The binder, a nanobody, covers a patch of UPF0102 protein CME36_08435 from Hahellaceae where isoleucine-rich strands meet the end of a helix and the loop that follows it. All structures and binding effects described here are computed predictions, not measurements.

Target: MAHNAEIGTSYERMAADHLRRSGLQIIEHNFRSRSGEIDLICIDQTTIVFVEVKMRSSDSFGGPAAAVTGAKQAKIKRCASFYLTMKNLHRCNCRFDVVAILDAGENPRIEWIQNAF

Starting nanobody: QVQLVESGGGLVQPGGSLRLSCAASRSLLTVLSVGWYRQAPGKERESVASHQFGRSPEYADSVKGRFTISRDNAKNTVYLQMNSLKPEDTAVYYCTTQYFTDSEPSWGQGTQVTVSS

In silico complex, binder last:
């Protein structure tokens, strides 16, 4: 359905707003390469932060909200490596965060997990 | 688009000092690199000083130890402190910035520095 992309974009905007309010600067949205894609790329002072946004539909799975499969982690890391090389930032500190958005209802809860993988 | 406005140029005696300023119309918090170039009459434009995100500043050999690039993020201003000026430093000095989202640097209009007795 065409609306799945619009819903995903809405959650990415919520994540971006949350990160901005927390003091991060957003420098890329939906960065793509042949190796994969990254939902958000941010700066936290001198650290480059690669962010995966995950949506959860229910509290009943509350445990591993931050879990990103090993295969997806590998794709994100390859895509991040490409980004760092392209920008000549290969010597900068970086980290990988997850923003989990729980409950697509009226009051979505946002969980920001730093250094998630 | 960013606007860059240089100031602080002028006529100075050999051995003197000048401080160039470059006011940017966008926040420097999301800048990938800032720099200063110069162009003397009849010569190609050359890099003088540059400061890329997450790295130490770099300088042309001809100005090392005499020139210092710095910035004030609160004022969105990049500086070039030029000490022990020589007649060979006479040139139009240009401020440059490149933001993470830009494919090309932006340039200011330039400010004339003349070192002459």
């Amino acid at each position: 359905m065409a609306h799945n992309a619009e819903i995903g974009t809405s959650y990415e905007r919520m994540a971006a707003d949350h990160l901005r309010r927390s003091g991060l600067q957003i420098i890329e949205h939906n960065f793509r390469s042949r190796s994969g894609e990254i939902d958000l790329i941010c700066i936290d002072q001198t650290t480059i932060v690669f962010v995966e946004v995950k949506m959860r539909s229910s509290d009943s799975f509350g445990g591993p909200a931050a879990a990103v499969t090993g295969a997806k982690q590998a794709k994100i890391k390859r895509c991040a490596s490409f980004y760092l090389t392209m920008k000549n930032l290969h010597r900068c500190n970086c980290r990988f965060d997850v923003v989990a958005i729980l409950d697509a209802g009226e009051n979505p809860r946002i969980e920001w997990i730093q250094n998630a993988f | 688009q960013v606007q860059l406005v240089e100031s602080g140029g002028g006529l100075v005696q050999p051995g003197g000092s000048l401080r160039l300023s470059c006011a940017a119309s966008r926040s420097l918090l999301t800048v990938l690199s800032v720099g200063w170039y110069r162009q003397a009459p009849g010569k190609e434009r050359e890099s003088v000083a540059s400061h890329q995100f997450g790295r130490s500043p770099e300088y042309a050999d001809s100005v090392k130890g005499r020139f210092t690039i710095s910035r004030d993020n609160a004022k969105n201003t990049v500086y070039l402190q030029m000490n022990s000026l020589k007649p060979e430093d006479t040139a139009v000095y240009y401020c440059t910035t490149q933001y993470f989202t830009d494919s090309e640097p932006s340039w200011g209009q330039g400010t004339q520095v003349t070192v002459s007795s």

Numbering is sequential along each chain and follows no antibody scheme. Mutations are always in the binder and are made on the current lead, initially the starting nanobody.

## Mutant 1

L29E, T30S and L32F alter three CDR1 residues that rest against target Q25, I27 and L89, respectively. Predicted affinity is far lower, and the mutant is dropped. No reliable complex emerges, so the cause cannot be traced to one mutation.

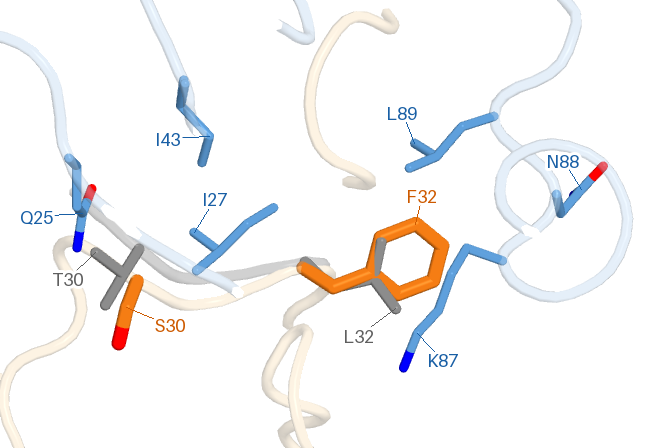
L32F and T30S near target Q25, I27 and L89, with old side chains gray, new ones orange and target residues blue. Here and below, any dashes link polar atoms that lie close in one sampled model; the text counts only contacts that most of the models share.

## Mutant 2

G54D and T101A replace residues that graze target C92 and I27, respectively. The pair is predicted to be neutral and is not kept. D54 lies against target T46 and C92, but binder Q52 loses its hydrogen bond to target N88, and binder F100 leaves target I48. Gains and losses may cancel.

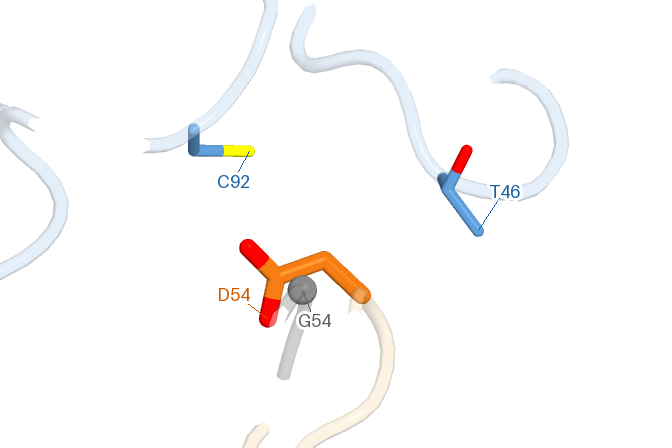
G54D beside target T46 and C92.

## Mutant 3

F53A and F100T remove two aromatic rings that share target I43 and I48. F53 also reaches target T46 and C92, and F100 target I27 and L89. The mutant ranks far lower than the current lead. Its placement is uncertain, probably because small side chains cannot cover this hydrophobic surface.

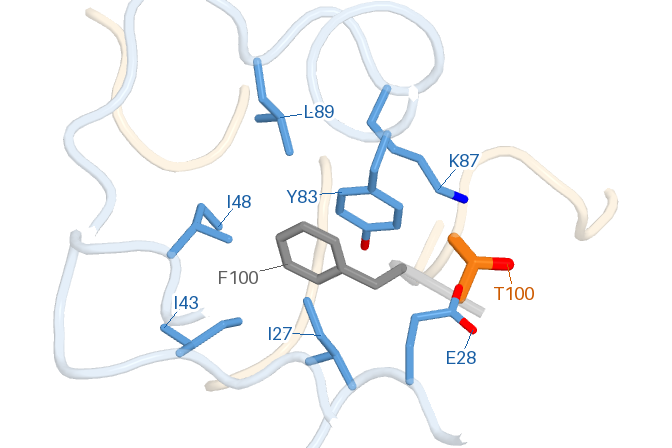
F100T overlaid on the earlier design's pose, near target I27, I43, I48 and L89.

## Mutant 4

L29V and L32F change the leucines touching target Q25 and L89. This mutant is predicted to bind much worse and is discarded. Its contacts cannot be assigned. L32F also occurs in mutant 1, suggesting that the ring fits poorly, although neither mutant isolates it.

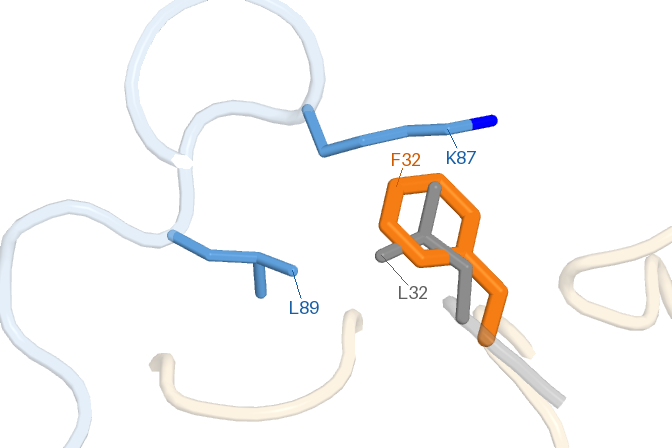
L32F beside target K87 and L89.

## Mutant 5

R55E reverses the charge of a CDR2 residue that only brushes target N88. Predicted affinity is higher, and the mutant becomes the current lead. E55 lightly contacts target N88, H90 and R91, while binder Q52 gains packing against target L89. An acid plausibly suits the neighborhood of positively charged R91 better than another arginine does.

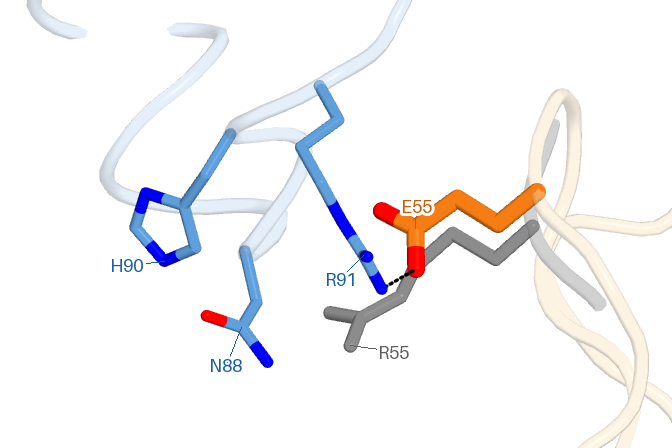
R55E near target N88, H90 and R91.

## Mutant 6

Q52S shortens a side chain that touches target L89 and hydrogen-bonds to the backbone of target K87 and N88. The mutation is predicted to be deleterious and is set aside. S52 makes no lasting contact, and in this background apparently nothing compensates for its shorter reach.

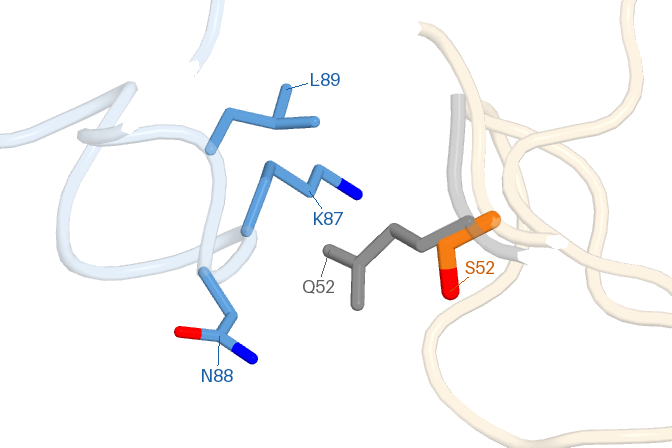
Q52S near target K87, N88 and L89.

## Mutant 7

L29V alters a marginal contact with target Q25 and I43, while F53N replaces the ring now lying across target I43, Q45, T46, I48 and L89. By the score, the mutant is far inferior. No dependable binding mode is found. Polar asparagine probably matches the isoleucines poorly, though L29V may contribute.

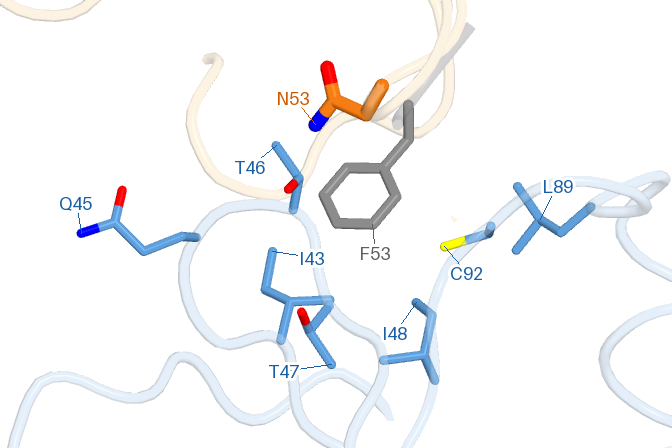
F53N overlaid on the earlier design's pose, near target I43, T46, I48 and L89.

## Mutant 8

L29S, T30Q and Q52S affect both sides of the site: L29 grazes target Q25 and I43, T30 meets target Q25 and I27, and Q52 engages target K87 through L89. Predicted affinity is much lower. The complex is too uncertain to interpret, but the CDR1 changes may compound the cost of Q52S.

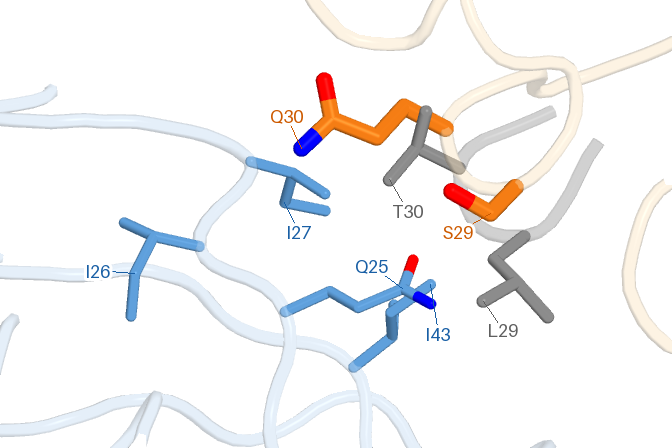
T30Q and L29S near target Q25, I27 and I43.

## Mutant 9

L29D and D102Y change peripheral residues, the first near target Q25 and I43, the second near target K87. The mutant ranks lower, so the current lead stays. D29 settles against Q25, and Y102 remains only loosely in touch with K87. Losing either a hydrophobic side chain or an acid near the lysine could be responsible.

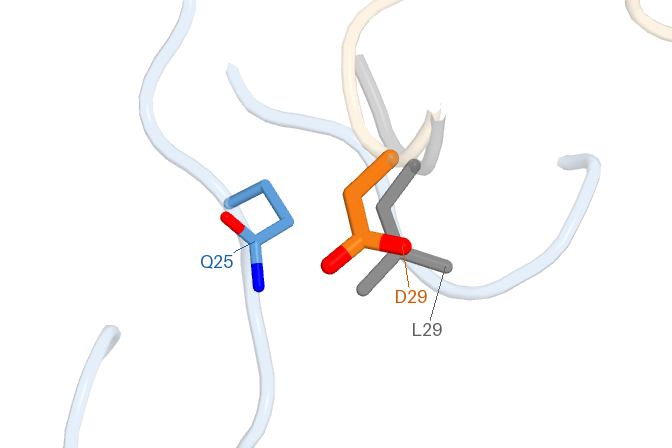
L29D beside target Q25.

## Mutant 10

G54P replaces a glycine skimming target T46 and R91, and D102Q neutralizes the acid near target K87. Together they are predicted to be strongly deleterious. The nanobody cannot be placed with confidence. Proline may distort CDR2, although the lost charge could also matter.

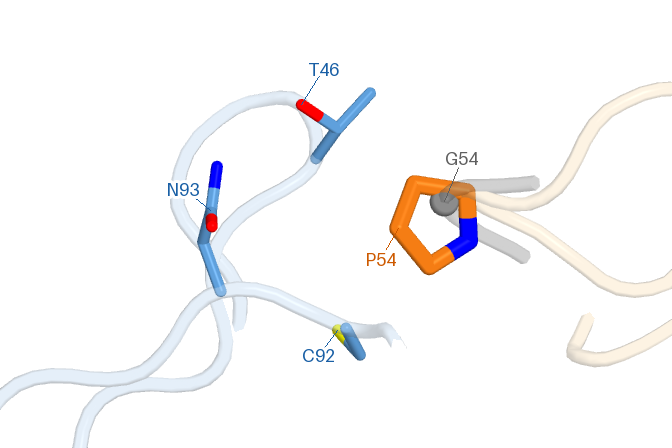
G54P overlaid on the earlier design's pose, near target T46, C92 and N93.

## Mutant 11

F53Y adds a hydroxyl to the ring contacting target I43, Q45, T46, I48 and L89. The mutant is predicted to bind far worse and is rejected. With no trustworthy structure the reason is tentative, but the site may lack room or a hydrogen-bond partner for the hydroxyl.

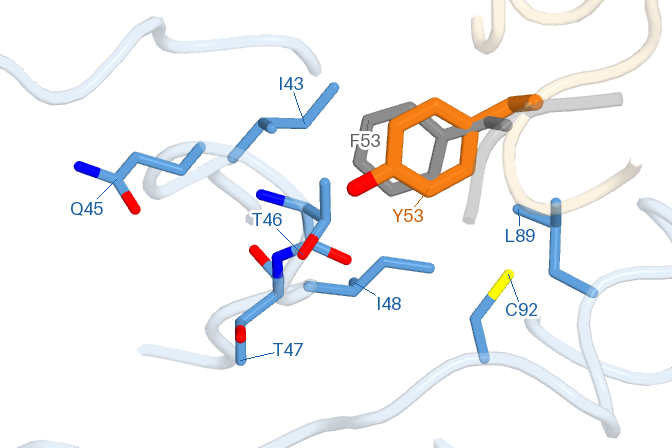
F53Y among target I43, Q45, T46, I48 and L89.

## Mutant 12

V34M in CDR1 and P105K in CDR3 replace residues with no persistent target contact. The mutant ranks higher and becomes the current lead. Neither new residue engages the target, so contacts do not explain the gain. An indirect effect on loop shape is possible.

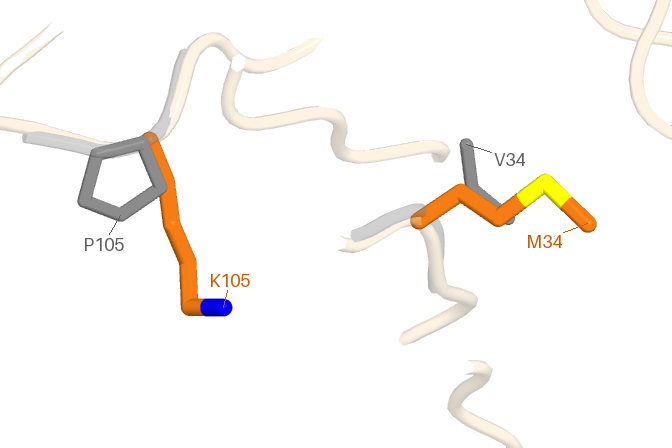
V34M and P105K, with no target residue close enough to draw.

## Mutant 13

S33L and E104S change residues without steady target contacts, while Q52S removes the glutamine bonded to the backbone of target K87 and N88. The combination is predicted to be beneficial, and all three are carried forward.

L33 and S104 stay off the target, and S52 merely brushes target L89. Binder F53 loses contact with L89, but binder E55 now presses against it and hydrogen-bonds to the backbone of target H90 and C92. These bonds may outweigh those lost. Since Q52S alone ranks lower in mutant 6, its effect may depend on context, or the accompanying mutations may more than offset it.

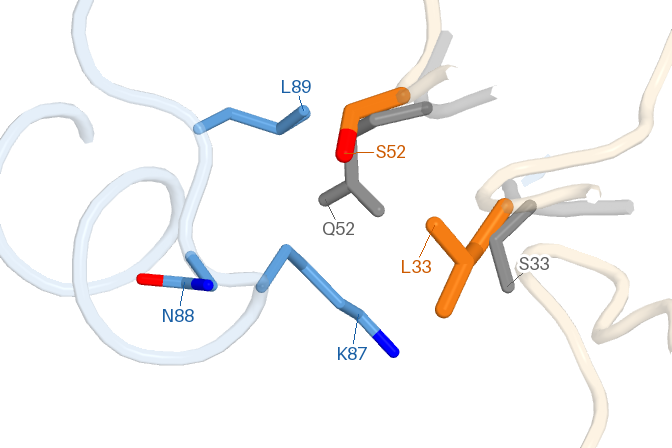
Q52S and S33L with target K87, N88 and L89.

## Mutant 14

S56P changes a CDR2 serine that has no stable target contact. Predicted affinity is essentially unchanged, and the current lead is retained. P56 leans on target R91 while binder E55 loses packing against target C92, perhaps an even trade.

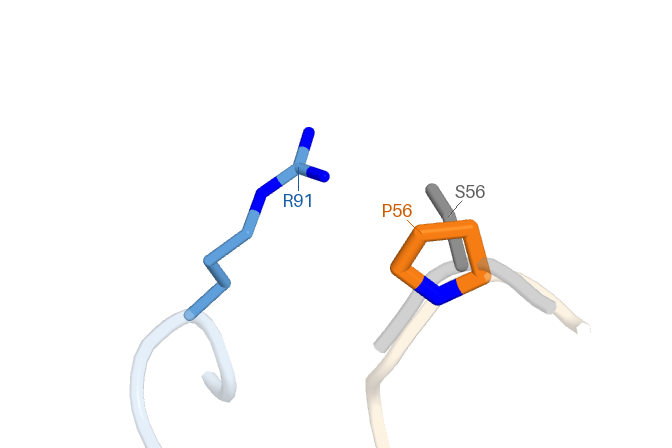
S56P beside target R91.

## Mutant 15

F100G strips the ring from a residue that covers target I27, I43, I48 and L89 and hydrogen-bonds through its backbone to target K87. The result is greatly inferior by the score. No convincing complex remains, consistent with the loss of a central hydrophobic anchor. Glycine may also loosen CDR3.

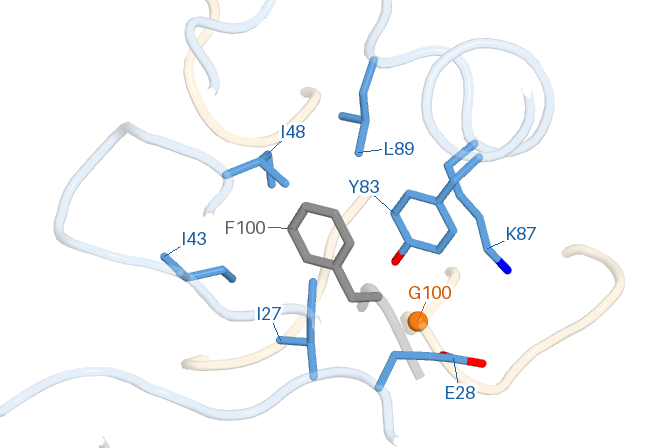
F100G near target I27, I43, I48, K87 and L89.

## Mutant 16

F53M and F100M replace both rings over target I43 and I48, and E58Q removes the charge that forms a salt bridge with target R91. This mutant ranks far lower and is dropped. Its interface is unresolved. Flexible methionines may substitute poorly for flat rings, but their effect cannot be separated from that of E58Q.

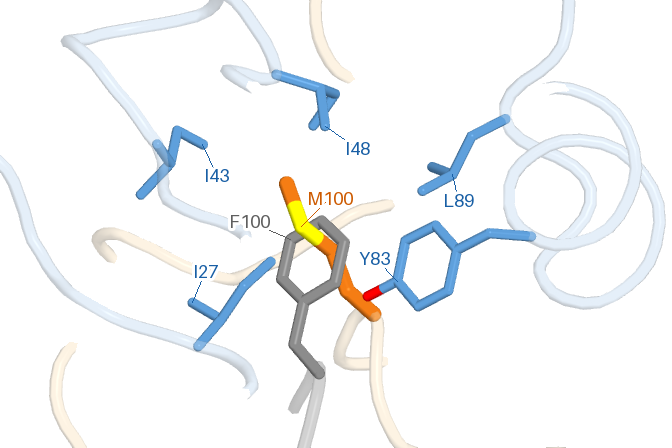
F100M near target I27, I43, I48, Y83 and L89.

## Final design and target preferences

Mutant 13 is the best design overall, carrying S33L, V34M, Q52S, R55E, E104S and P105K. It is predicted to bind far better than the starting nanobody, with moderate confidence in the modelled interface.

Final nanobody: QVQLVESGGGLVQPGGSLRLSCAASRSLLTVLLMGWYRQAPGKERESVASHSFGESPEYADSVKGRFTISRDNAKNTVYLQMNSLKPEDTAVYYCTTQYFTDSSKSWGQGTQVTVSS

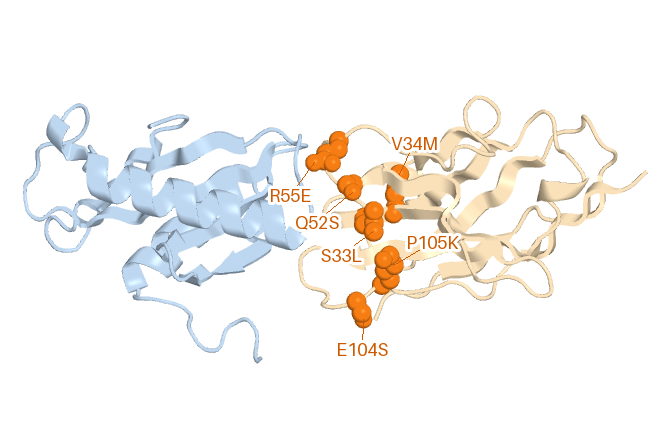
The final complex, with the target pale blue, the binder pale orange and side chains that differ from the start as orange spheres.

The predictions favor phenylalanines at binder positions 53 and 100, which together cover target I27, I43, T46, I48 and L89. Beside this core they favor glutamate at binder position 55, which in the final model hydrogen-bonds to the backbone of target H90, R91 and C92 and, like binder E58, forms a salt bridge with R91. Binder T30 rests on target Q25 and I43, and binder L32 on target K87 and L89. Both seem worth keeping, as does binder L29, although these three are only ever mutated in combination.

The clearest thing to avoid is replacing either phenylalanine, even with tyrosine at position 53, since every such mutant ranks far lower. L32F, G54P and loss of binder D102 are suspect on less direct evidence, and serine at binder position 52 is supported only alongside the other final mutations.